Designing an antibody against a PemK/MazF family toxin

Target sequence: MPPKKGTSKFKRGQIWNIDLSPTRGHEIRTGVKDNTRPCLILSPSNVNNIGMVFIAPITQGASDIASEEGFLVTLSGAGTKTAGKIVLNQSRFLDIKDRVSSSSPVEKVDNYIVEECLGKLNAILDLELEEED

Starting antibody Fv: VH: DVQLQESGPSLVKPSQTLSLTCSVTGDTISSRIWSWIRKFPGNRLEYMGYVDGLGNTLYNPSLKSRISITRDTSKNQYYLDLNSVTTEDTATYYCANKQLNYWGQGTLVTVSA VL: DIVLTQSPATLSVTPGNSVSLSCRASQSILNIIHWYQQKSHESPRLLIKYGNRLQSGIPSRFRGRGRGTRFRLSINSVETEDFGMYFCQQDYSTPPTFGGGTKLEIK

The target was a type II toxin-antitoxin system toxin of the PemK/MazF family, from Enterobacterales. Antibody residues carry H: or L: for the heavy or light chain, target residues have no prefix, and numbering is sequential along each chain. Every structure and outcome here came from computational prediction, with no assay behind it.

In the starting model, the heavy chain lay against the loop at G77 and A78 and reached D110 and Y112. The light chain covered helical surface at G70, G119, K120 and A123, and its framework arginines paired with D126 and D133 in the acidic tail.

The first variant, H:S31R/H:L54D, made the modelled interface deteriorate. In CDR-H1, H:S31 had grazed A78, G79 and Y112, while H:L54 in CDR-H2 had rested on G77. The variant could not be placed reliably, so its contacts were unknown. Putting a carboxylate against a glycine may have been costly, but either change could have been responsible.

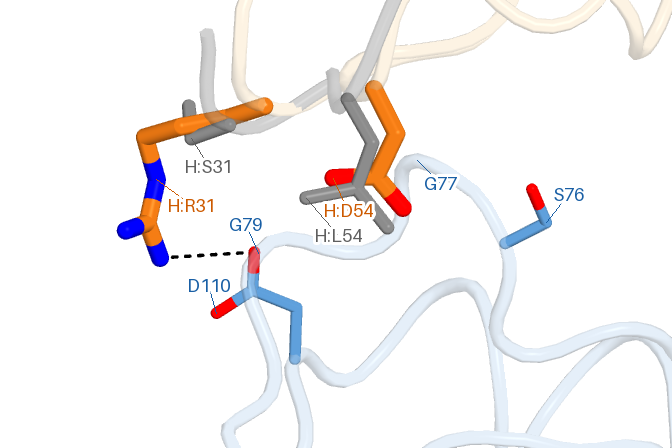
H:S31R/H:L54D near S76, G77, G79 and D110, with old side chains gray, new ones orange and target residues blue. These views use one predicted model apiece and draw its polar contacts as dashes; some don't hold up in repeat predictions, and the text doesn't count them.

With L:N31Y/L:Y50K, the modelled interface also deteriorated. L:N31 had lain against A123, and the L:Y50 ring against G119 and K120. No dependable pose emerged. Lysine would remove a flat packing surface and bring positive charge near K120, while tyrosine might crowd A123.

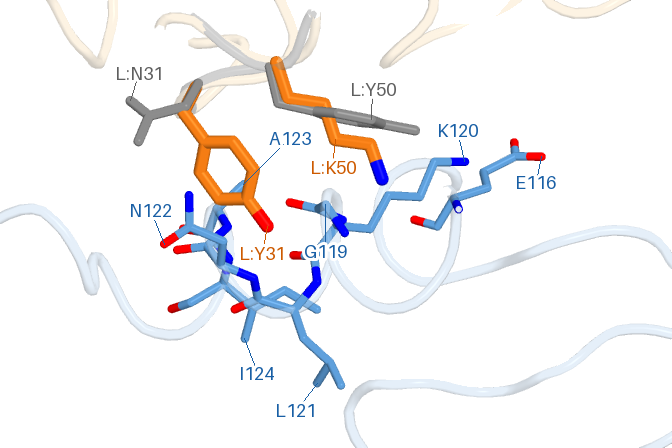
L:N31Y/L:Y50K laid onto the earlier design's pose, near G119, K120 and A123.

H:S31K/L:N52R improved the modelled interface and became the best design so far. H:K31 only brushed the same residues as the serine had. In CDR-L2, L:R52 kept the asparagine's contact with E128 and added a salt bridge to E130. The L:G66 backbone also gained a hydrogen bond to E130, while L:Y92 lost its packing against E68. A long cation suits this acidic tail, although the arginine was not tested alone.

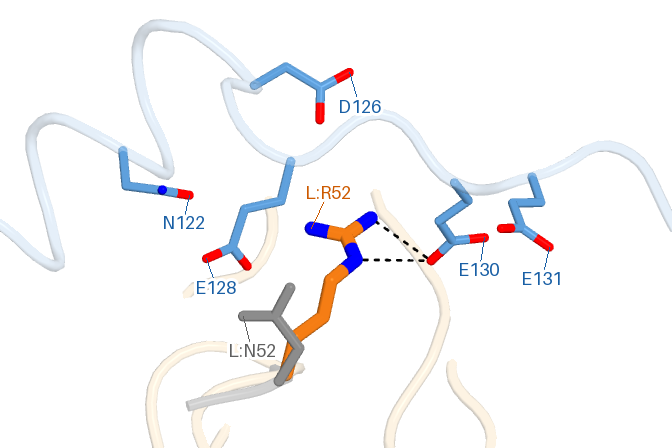
L:N52R near D126, E128 and E130.

The modelled interface deteriorated with H:R32V/H:D52Q. H:R32 had formed a salt bridge with D110 and leaned on Y112, whereas the short, uncharged valine merely skimmed S76. Glutamine at H:52 contacted S76 instead of G77. The pose shifted, and the backbone hydrogen bond between H:G53 and G77 disappeared. New hydrogen bonds from L:T94 to E69 apparently did not compensate.

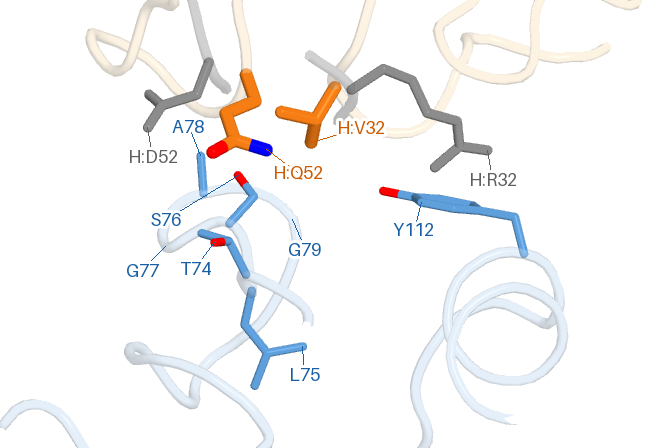
H:R32V/H:D52Q near S76, G77, A78 and Y112.

The single change L:D91E improved the modelled interface and was carried forward. This CDR-L3 aspartate had sat close to the like-charged E116. Glutamate remained near E116 but also formed a salt bridge with K120, probably because its extra methylene supplied the reach. Nearby, L:L30 gained contact with F71, and L:Y92 gained a backbone hydrogen bond to E69 while losing its packing on G70.

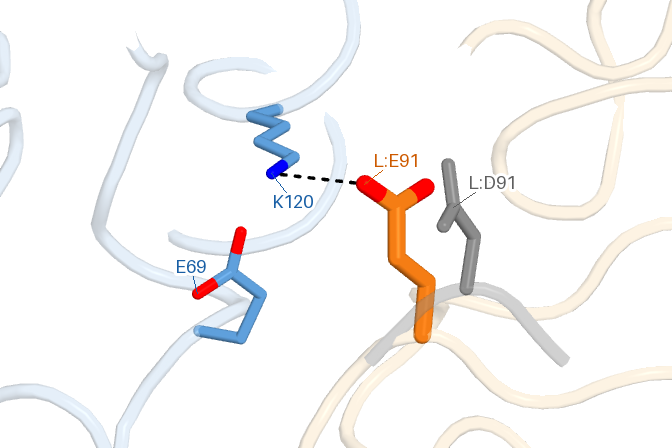
L:D91E with E69 and K120.

L:S93R/L:T94S left the modelled interface essentially unchanged and was not kept. L:S93 had no stable partner, and arginine there formed a salt bridge with E68. At L:94, serine touched E69 as lightly as threonine had. The new ion pair brought no evident net benefit, perhaps because water competes well for exposed charges.

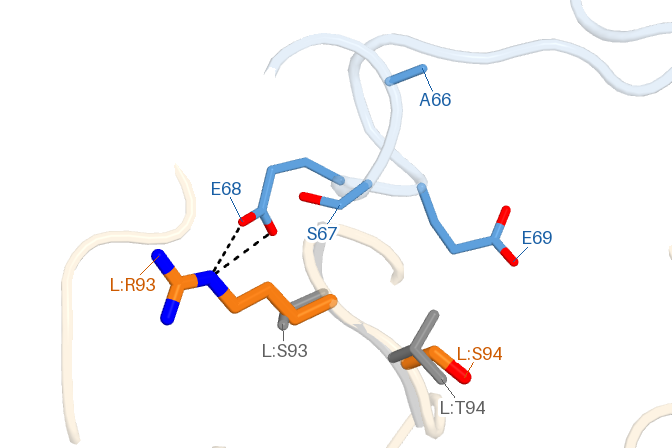
L:S93R/L:T94S near E68 and E69.

After H:Q99F/L:S93N, the modelled interface deteriorated sharply. H:Q99 in CDR-H3 had fitted against Y112 and E116, while L:S93 had no lasting contact. The variant yielded no trustworthy pose. A rigid, nonpolar ring beside E116 was a plausible cause, but the asparagine could not be excluded.

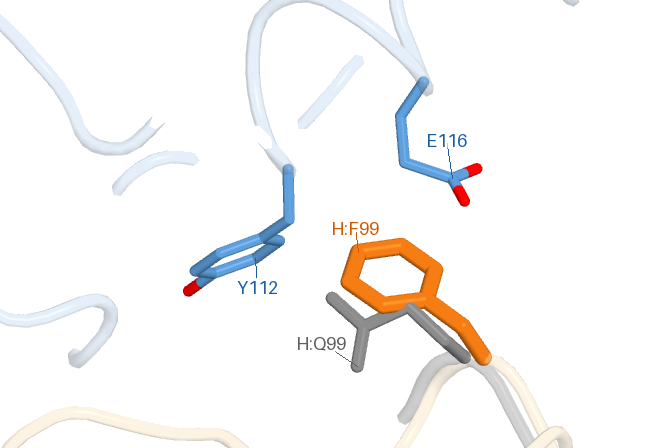
H:Q99F near Y112 and E116.

H:L54D/L:E91D likewise brought a large deterioration in the modelled interface, and the antibody could not be positioned with confidence. The changes removed the leucine lying on G77 and shortened the side chain that reached K120. Aspartate at L:91 had already fared worse than glutamate. Both variants containing H:D54 had now lost their pose, casting suspicion on that residue without isolating it.

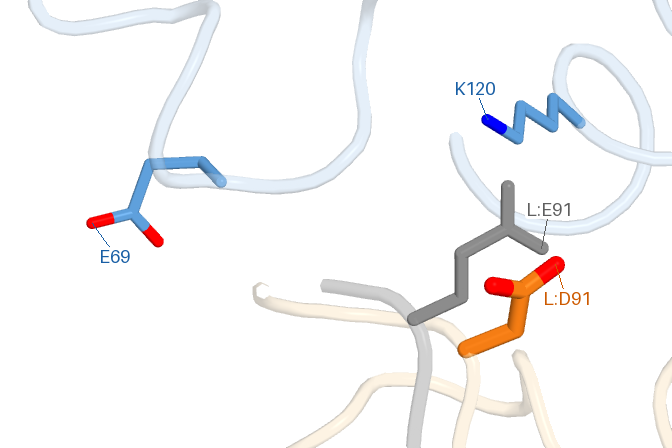
L:E91D with E69 and K120.

On its own, H:L54A made the modelled interface deteriorate. Alanine scarcely reached G77, and packing was also lost between H:I33 and A78 and between H:Q99 and Y112. Cutting this side chain down to a methyl group seemed to loosen the neighbouring heavy-chain contacts.

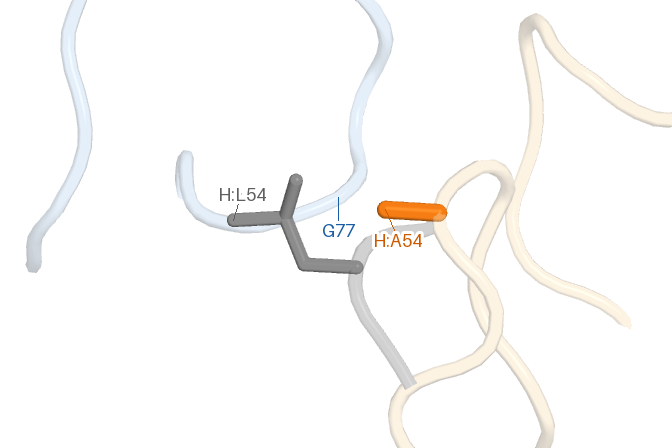
H:L54A beside G77.

The modelled interface held roughly steady with H:L54H/L:L30F, so the best design so far stayed in place. Histidine covered G77 as leucine had. In CDR-L1, L:L30 had touched F71 and I124, but phenylalanine retained only F71. L:R53 gained a hydrogen bond to the E115 backbone. Together, the two rings offered no clear advantage.

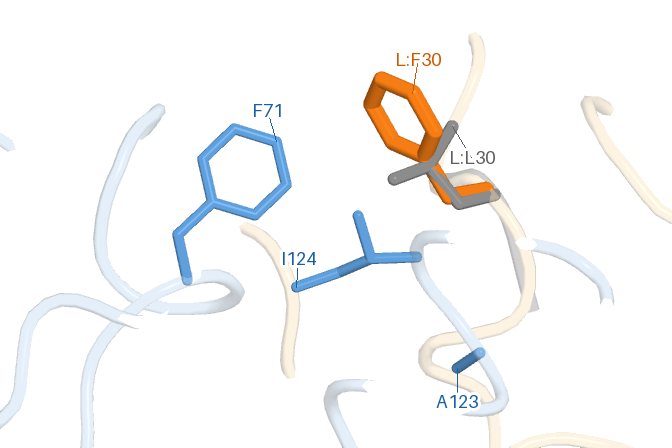
L:L30F near F71, A123 and I124.

L:N31S/L:R53L improved the modelled interface, and both changes were retained. L:N31 had packed against A123 and L:R53 against G119, yet their replacements hardly touched those residues. The gains appeared elsewhere: L:L30 settled onto A123, L:R67 formed a hydrogen bond to the E128 backbone, and L:S93 formed one to E68. Smaller side chains may have let the light chain sit better against the helix.

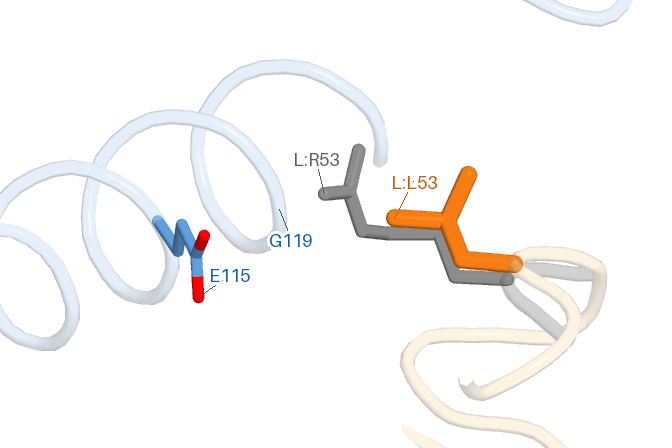
L:R53L near E115 and G119.

With H:I33M/H:L54R, the modelled interface deteriorated. H:I33 had covered G77 and A78, while methionine touched T74 and G77 and gave up A78. Arginine at H:54 still lay on G77, and the bond from L:R67 to the E128 backbone was lost. A compact, branched side chain may fit this loop better than a flexible one, though the two changes were not separated.

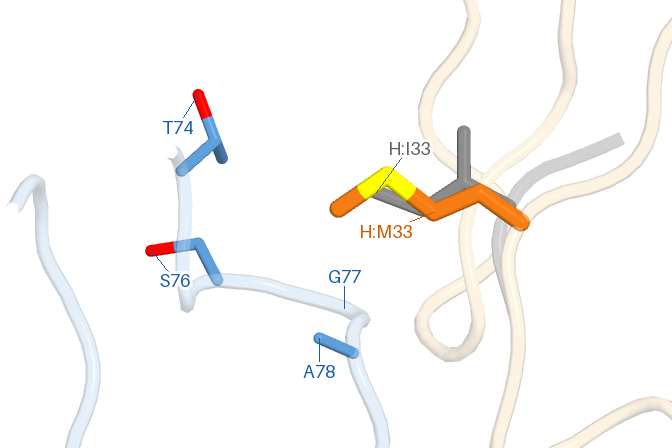
H:I33M near T74, G77 and A78.

H:L54N/L:P96L improved the modelled interface and became the best design so far. Asparagine only grazed S76 and G77, where leucine had packed on G77. Neither proline nor leucine at L:96 made a persistent target contact, and the bond from L:R67 to the E128 backbone was lost here too. The contacts did not explain the gain.

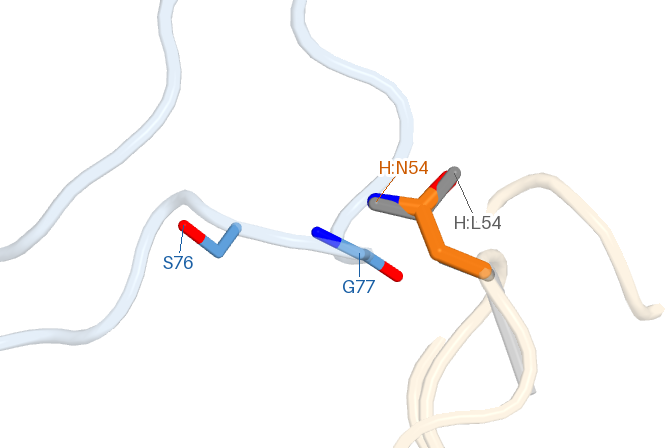
H:L54N near S76 and G77.

A severe deterioration of the modelled interface followed H:G53I/L:Y92N. H:G53 had made a backbone hydrogen bond with G77. L:Y92 had packed against E68 and F71, with backbone hydrogen bonds to E69 and G70. No credible pose remained. Isoleucine may have obstructed the close backbone approach that glycine allows, and asparagine removed a broad aromatic surface.

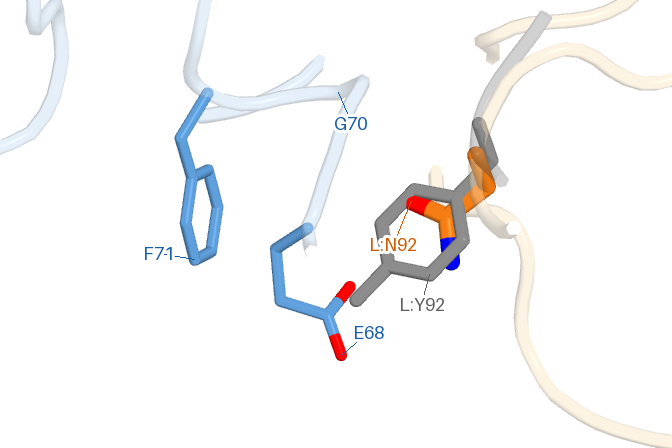
L:Y92N near E68, G70 and F71.

The best design overall carried H:S31K/H:L54N and L:N31S/L:N52R/L:R53L/L:D91E/L:P96L. Its modelled interface was confidently placed and greatly improved over the start.

Final antibody Fv: VH: DVQLQESGPSLVKPSQTLSLTCSVTGDTISKRIWSWIRKFPGNRLEYMGYVDGNGNTLYNPSLKSRISITRDTSKNQYYLDLNSVTTEDTATYYCANKQLNYWGQGTLVTVSA VL: DIVLTQSPATLSVTPGNSVSLSCRASQSILSIIHWYQQKSHESPRLLIKYGRLLQSGIPSRFRGRGRGTRFRLSINSVETEDFGMYFCQQEYSTPLTFGGGTKLEIK

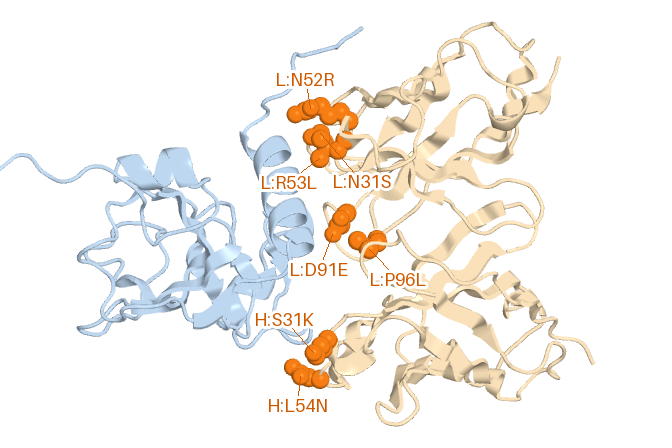
The whole final complex, with the target pale blue, the antibody pale orange and side chains that differ from the start as orange spheres.

The predictions favored a binder that met this acidic surface with well-placed cations: H:R32 at D110, H:K98 at E69, L:R67 at D126 and L:R52 at E128 or E130. The basic K120 called for an acid long enough to reach it, and glutamate at L:91 was the only improvement traced to a single change.

Between the charges, the models favored close packing and backbone hydrogen bonds. The G77 loop was met by glycine at H:53, branched H:I33 and, in the final model, the H:K31 backbone at G79. Polar H:Q99 suited Y112 and E116. Aliphatic L:L30 and L:I32 covered A123 and its neighbours, while tyrosines at L:50 and L:92 lay against G119 and K120, and E68 and F71, respectively.

The predictions argued against alanine at H:54 and aspartate at L:91. With less certainty, since the changes came in pairs, they also discouraged aspartate at H:54, bulk at H:53 or L:31, a nonpolar ring at H:99, and loss of H:R32 or either tyrosine.